Scientist: The target is a thioesterase domain-containing protein from Sphingosinicellaceae.

Its sequence: MSTERTKRRTLVETEGPFEGWTRWHAENYNRFSDLIGPSWFKWDGGGIGEGKVVCRIPTEQRHANWQDYLHGGFLMAFIDQVLFAVAMPSLREHSAVTLTCNTEFVGGGKVGTPLDGSGEIVKETGKTIFIRGELYQPDNLICAFSGVLRKFPRK

The starting minibinder: GKSEERIYRENGIRIDARYRSEDGLDTIDFKMYDENGELIAEGEAEQYDNGNDDSPPLKIYLYQDLPPLSYENELLLIRVAKEFIKEMRSQ

Predicted starting complex, target first:
Amino acid sequence: MSTERTKRRTLVETEGPFEGWTRWHAENYNRFSDLIGPSWFKWDGGGIGEGKVVCRIPTEQRHANWQDYLHGGFLMAFIDQVLFAVAMPSLREHSAVTLTCNTEFVGGGKVGTPLDGSGEIVKETGKTIFIRGELYQPDNLICAFSGVLRKFPRK
Amino acid sequence: GKSEERIYRENGIRIDARYRSEDGLDTIDFKMYDENGELIAEGEAEQYDNGNDDSPPLKIYLYQDLPPLSYENELLLIRVAKEFIKEMRSQ
Repeated sequence: MSTERTKRRTLVETEGPFEGWTRWHAENYNRFSDLIGPSWFKWDGGGIGEGKVVCRIPTEQRHANWQDYLHGGFLMAFIDQVLFAVAMPSLREHSAVTLTCNTEFVGGGKVGTPLDGSGEIVKETGKTIFIRGELYQPDNLICAFSGVLRKFPRK
Repeated sequence: GKSEERIYRENGIRIDARYRSEDGLDTIDFKMYDENGELIAEGEAEQYDNGNDDSPPLKIYLYQDLPPLSYENELLLIRVAKEFIKEMRSQ
């Protein structure tokens, strides 16, 4: 009985400040991304390789470090989510794992202001996706990052 | 409760929708297909009916095992779901 799982869903927002955005998790699925979330994404140009995805996560005091800026660990966790959002169109028939996640922490993030992330695929091979991107708030670059995802056949 | 099935077609897109209503909750189960007949979205839309204009927002859930919809197709899905619920409420 307890072996059956709730099917994971995204939530398409139909009104309000996130109208036209999609929430990654419609519910709390008790996963690490739920611990730092909720978060949303939006594609502005359409198909694979066209336009950019923007990811957005509201920030709260629990995301703060001792100086009351956004914690480096929280930033890294959100970067990982942005990597997968950027790669999403390329993962239709593949699963993936993160091989590398590198960032320069170039600015302090303000707690209480939503944090945005975006990026692009720099190169894709049959097994590997190379991504570059940024985390930012209004007029404030916080991270410049790169990442590498390894693709696997979908199970 | 009420129940009804419809097929919507627009811009080469097909949406198969099944409406149902129970205890003040309107639900649509849907599947969305492109012009080649490929499934591009599956999920459900739901909205509680408060009996007036202050009903909660429509919620649309998409199963995560499919690629994201284009913005155009997302807007179409939202419009179809809102129209279907509105029509069923007016009967």

All structures and binding effects here are computed rather than measured, so they could be mistaken.

Is the binder mutation P67A bad news for binding?

Colleague: No, good news: predicted binding rises. The loop proline rests against target R92, whereas alanine meets target I48. Binder P68 gains contact with target P89, binder E74 with target G20, and binder Y71 forms a backbone hydrogen bond with target W43, though binder Q64 loses one with target R8. Removing the rigid proline may let the loop resettle. P67A joins the parent sequence.

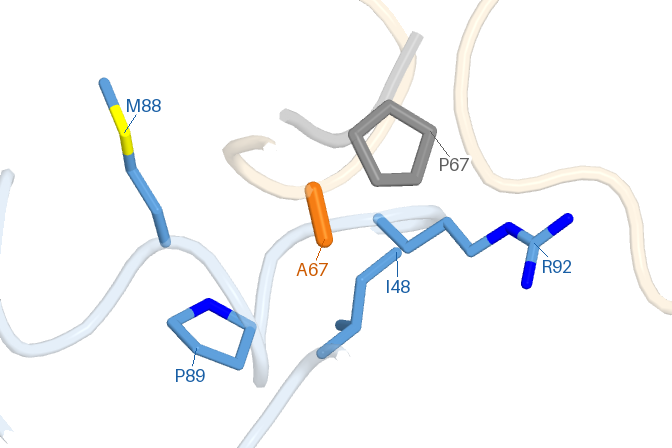
P67A near target I48, M88, P89 and R92, with the old side chain gray, the new one orange and target residues blue. Throughout, dashed lines are the polar contacts of just the one model drawn; the text follows the consensus of the predictions, so the two can differ.

Scientist: Would you class the L58M variant as affinity-enhancing, affinity-reducing or neutral?

Colleague: Neutral, by prediction. Either loop residue lies against target T14 and hydrogen-bonds to it through the backbone, so methionine seems an adequate hydrophobic substitute. The parent sequence keeps leucine.

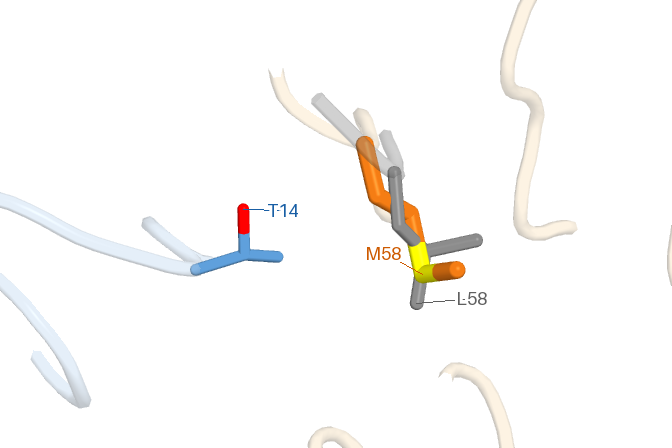
L58M beside target T14.

Scientist: With E38A and I60E together, is binding increased, decreased or unchanged?

Colleague: Greatly decreased in the prediction, with no reliable bound arrangement. Binder E38, in a loop, has no steady target contact. Binder I60, in strand 5, pairs its backbone with target V12 and nestles against V12 and T14. Burying a charge there is the likelier problem, although the mutations aren't separated. Neither is kept.

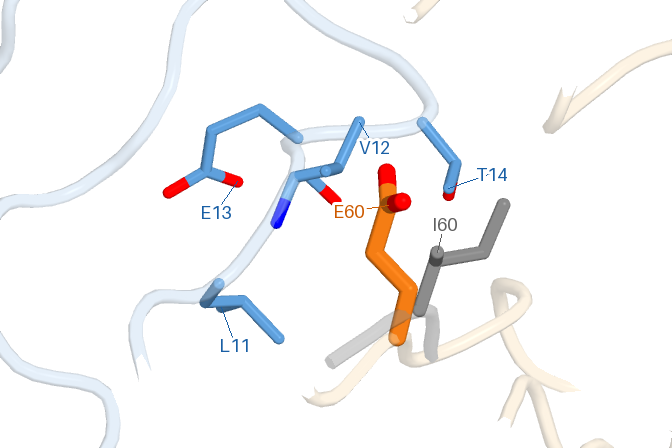
I60E overlaid on the parent's pose, near target L11, V12, E13 and T14.

Scientist: Can N73D with L75H be regarded as beneficial for engaging the target?

Colleague: No, the pair is predicted to be detrimental and is dropped. Both sit in the binder's first helix. Position 73 makes no steady contact either way, while L75 touches target E19 and histidine doesn't. Binder Q64 regains its backbone bond to target R8, but packing is lost at target T14, G20 and P89, suggesting a wider loosening.

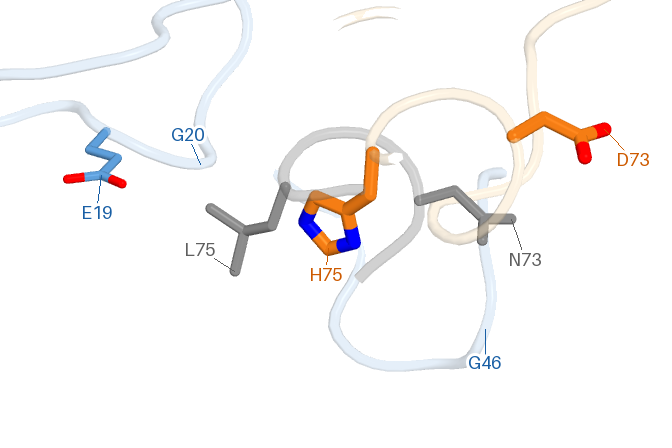
L75H and N73D with target E19, G20 and G46.

Scientist: Frankly, is T27Y plus L58Q bad news?

Colleague: Yes, predicted binding suffers badly, and the binder can't be placed with confidence. Its T27, in strand 3, has no steady target contact, whereas its L58 leans on target T14. Since methionine is tolerated at 58, glutamine's polarity may be at fault, though the bulky tyrosine could also disturb the fold. The parent sequence stands.

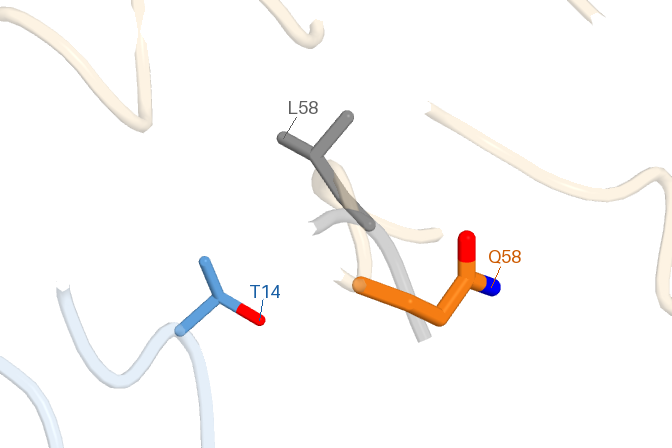
L58Q superimposed on the parent's pose, beside target T14.

Scientist: How would you classify the affinity of the variant with K59F and D65A?

Colleague: Sharply reduced, as computed, with no convincing docked position. In the parent, strand residue K59 only grazes target L11, and loop residue D65 only grazes target R92. Both mutations remove a charge, but such faint contacts don't explain so large a loss. Both are discarded.

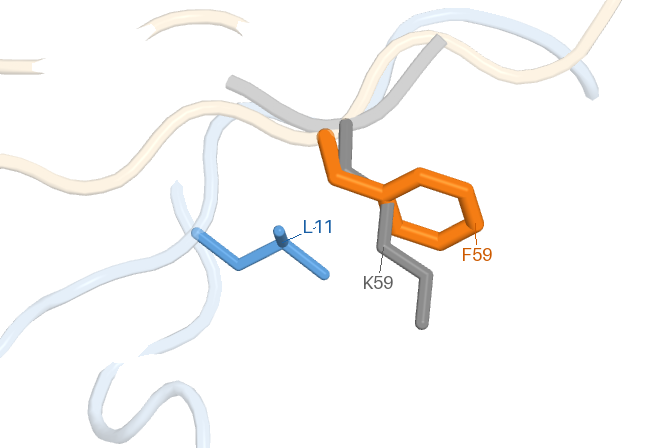
K59F laid over the parent's pose, next to target L11.

Scientist: Do Q64M and E74D leave binding increased, decreased or unchanged?

Colleague: Increased, in the prediction. At binder loop position 64, methionine gives up glutamine's hydrogen bond to the target W24 backbone but keeps contact with target R8, R9 and T10. It adds packing against target W24 and M88, plausible partners for a flexible nonpolar chain, and restores the backbone bond with R8.

In the binder helix, the shorter D74 still touches target V12 and G20 but loses the hydrogen bond to T22. Binder D65 and Y71 gain hydrogen bonds to target R92 and E19, respectively. Neither mutation can be credited alone, and both enter the parent sequence.

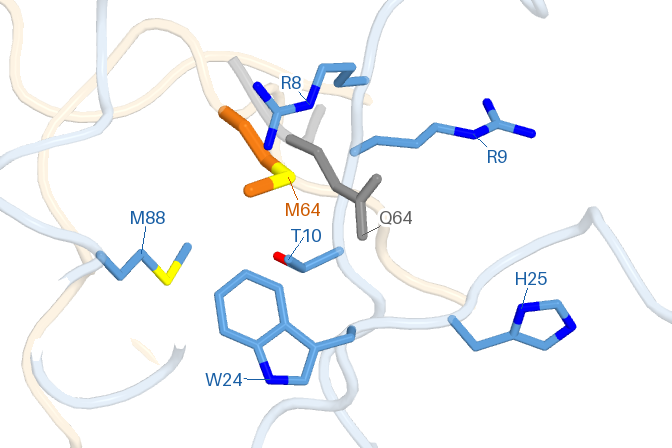
Q64M among target R8, R9, T10, W24 and M88.

Scientist: Is L58D with L66V beneficial for engagement?

Colleague: No, it is predicted to be severely detrimental, leaving no dependable complex. Binder L66, in a loop, merely brushes target R92. The stronger suspect is the charge replacing binder L58 against target T14, which would fit the glutamine result, though neither variant isolates that position. The pair is rejected.

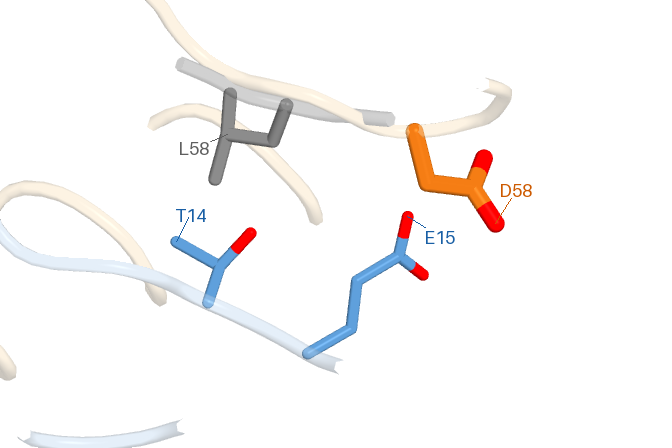
L58D near target T14 and E15.

Scientist: Do M64E and D65L spell trouble for binding?

Colleague: No, the prediction is neutral news. Glutamate loses methionine's contacts and only skims target R154, while target R9 loses its salt bridge to binder E44 and its packing with binder Y61 and Y63. Leucine trades position 65's backbone bond to target R92 for hydrophobic contact with target F41 and M88, and binder E38 and L39 engage R92 instead. Gains and losses apparently cancel, and the parent sequence is unchanged.

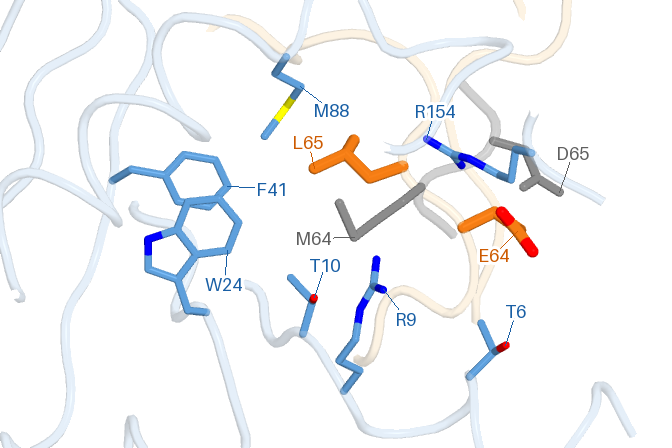
M64E and D65L with target R9, T10, W24, F41, M88 and R154.

Scientist: Is the D65Y and Y71Q variant affinity-enhancing, affinity-reducing or neutral?

Colleague: Strongly affinity-reducing, as modelled, so it is set aside. Tyrosine at binder position 65 loses the backbone bond to target R92 and makes only glancing contacts. At helix position 71, glutamine keeps the packing against target G20 and K42, exchanging a hydrogen bond to target E19 for a backbone bond with W43. These modest shifts don't account for the size of the drop.

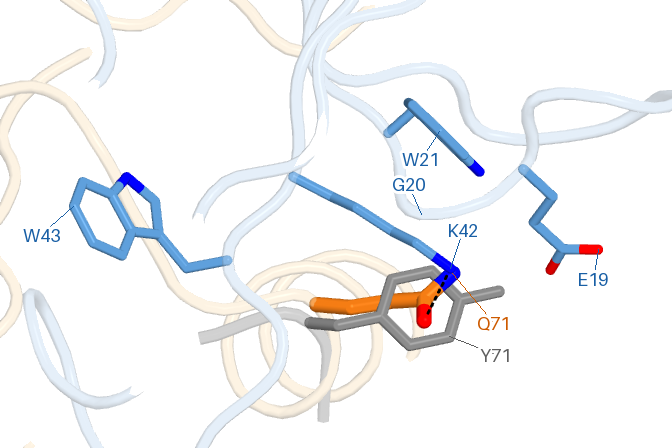
Y71Q near target E19, G20, K42 and W43.

Scientist: How would you classify the effect of Y63N with D74Q on binding?

Colleague: Predicted binding is increased. The longer, uncharged Q74 stays against target V12 and hydrogen-bonds to target T22 and the G20 backbone. An amide can donate to a backbone carbonyl, which a charged aspartate cannot. In strand 5, N63 gives up tyrosine's packing against target K7 and R9, scarcely reaching R8. Meanwhile binder D65 swaps its bond to target R92 for salt bridges with target R8 and R154. The new polar contacts may outweigh the lost packing, but the gain belongs to the pair. Both join the parent sequence.

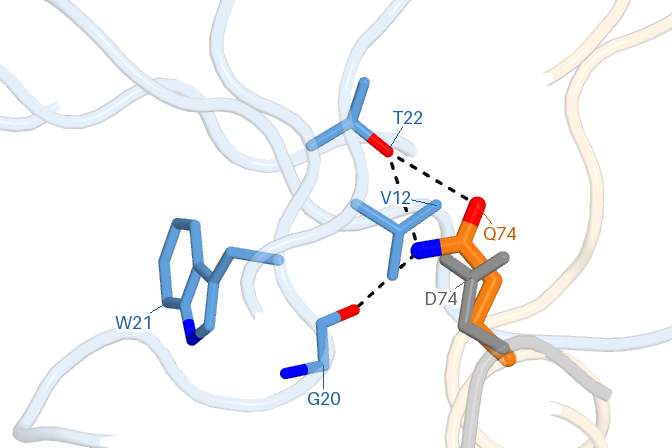
D74Q with target V12, G20, W21 and T22.

Scientist: Can Y61F be considered beneficial?

Colleague: No, it is computed to be inconsequential. Either ring on this binder strand lies against target R9 and L11, so the hydroxyl appears dispensable. The parent sequence retains tyrosine.

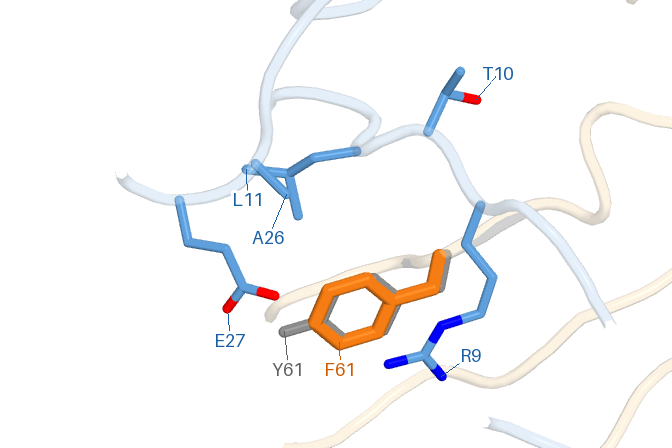
Y61F near target R9, L11 and A26.

Scientist: Plainly, are P57A and L75F bad news?

Colleague: Yes, predicted binding suffers. Alanine keeps the loop proline's contact with target E15, and phenylalanine on the helix presses against target E19 and G20, which leucine now hardly reaches. The contacts don't explain the decline, though a floppier loop or an awkwardly large ring might. Neither mutation is carried forward.

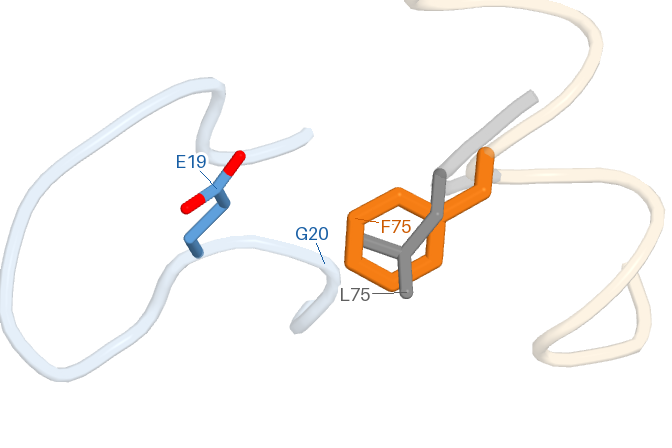
L75F beside target E19 and G20.

Scientist: Does L58F with D65N enhance affinity, reduce it or leave it alone?

Colleague: It reduces expected affinity. Phenylalanine preserves leucine's contacts with target T14, but uncharged asparagine loses the salt bridges to target R8 and R154, and binder P57 slips off target E15. New bonds from binder E38 and L39 to target R92 apparently don't compensate. The lost charge is a plausible cause, though the ring may contribute. The parent sequence stays.

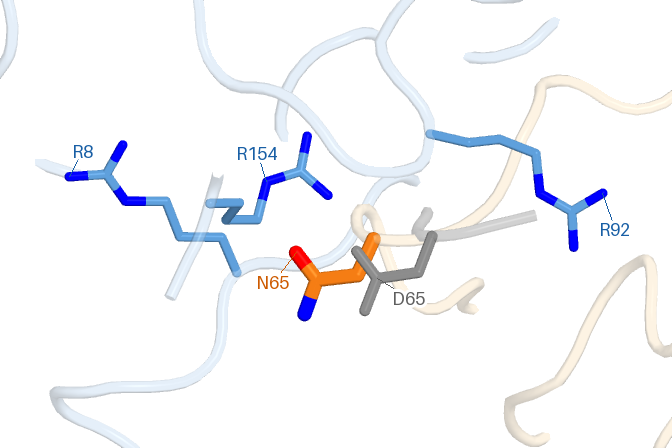
D65N with target R8, R92 and R154.

Scientist: Is binding increased, decreased or unchanged by A67K?

Colleague: Essentially unchanged in the prediction. The binder loop trades alanine's contact with target I48 for a lysine salt bridge to target E50, seemingly an even exchange. Alanine remains.

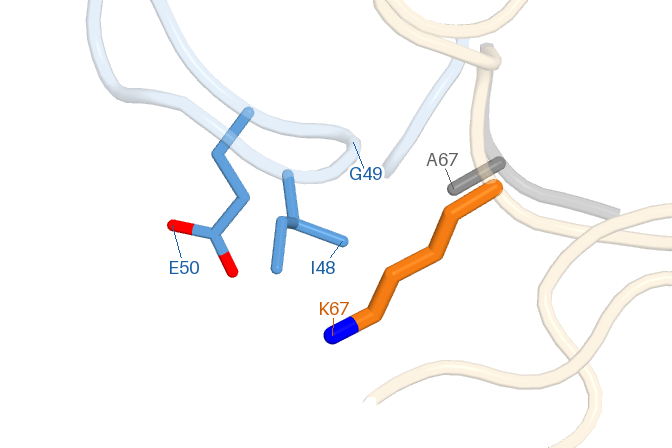
A67K near target I48, G49 and E50.

Scientist: Which design comes out best overall?

Colleague: The one carrying Y63N, Q64M, P67A and E74Q, the last reached by way of aspartate. It is predicted to bind far better than the start, with a confidently modelled interface.

Its sequence: GKSEERIYRENGIRIDARYRSEDGLDTIDFKMYDENGELIAEGEAEQYDNGNDDSPPLKIYLNMDLAPLSYENQLLLIRVAKEFIKEMRSQ

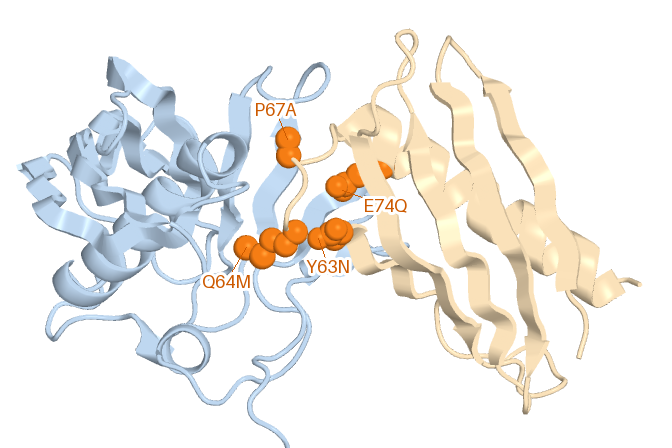
The whole final complex, with the target pale blue, the binder pale orange and side chains that differ from the start as orange spheres.

Scientist: So what does this target want from a binder?

Colleague: The predictions favor backbone pairing along an exposed target strand and its adjoining loops, with binder L58, I60, L62 and M64 bonding to target T14, V12, T10 and R8, respectively. Nonpolar side chains cover that stretch: leucine or methionine at binder position 58, isoleucine at 60 and 78, leucine at 62, and tyrosine or phenylalanine at 61.

Around this core, they favor acidic partners for the target's basic residues, with binder E44 facing R9 and binder D65 facing R8 and R154, although leucine at 65 is tolerated alongside M64E. Alanine or lysine suits binder position 67, next to P68, which sits against target W43, M88 and P89. On the binder helix, they favor keeping Y71 by target G20 and K42, and an amide at 74 that reaches target G20 and T22.

They argue against polar or charged residues at binder positions 58 and 60, and against rings in place of L75. Those warnings all come from paired mutations, so the blame on any single position is an inference.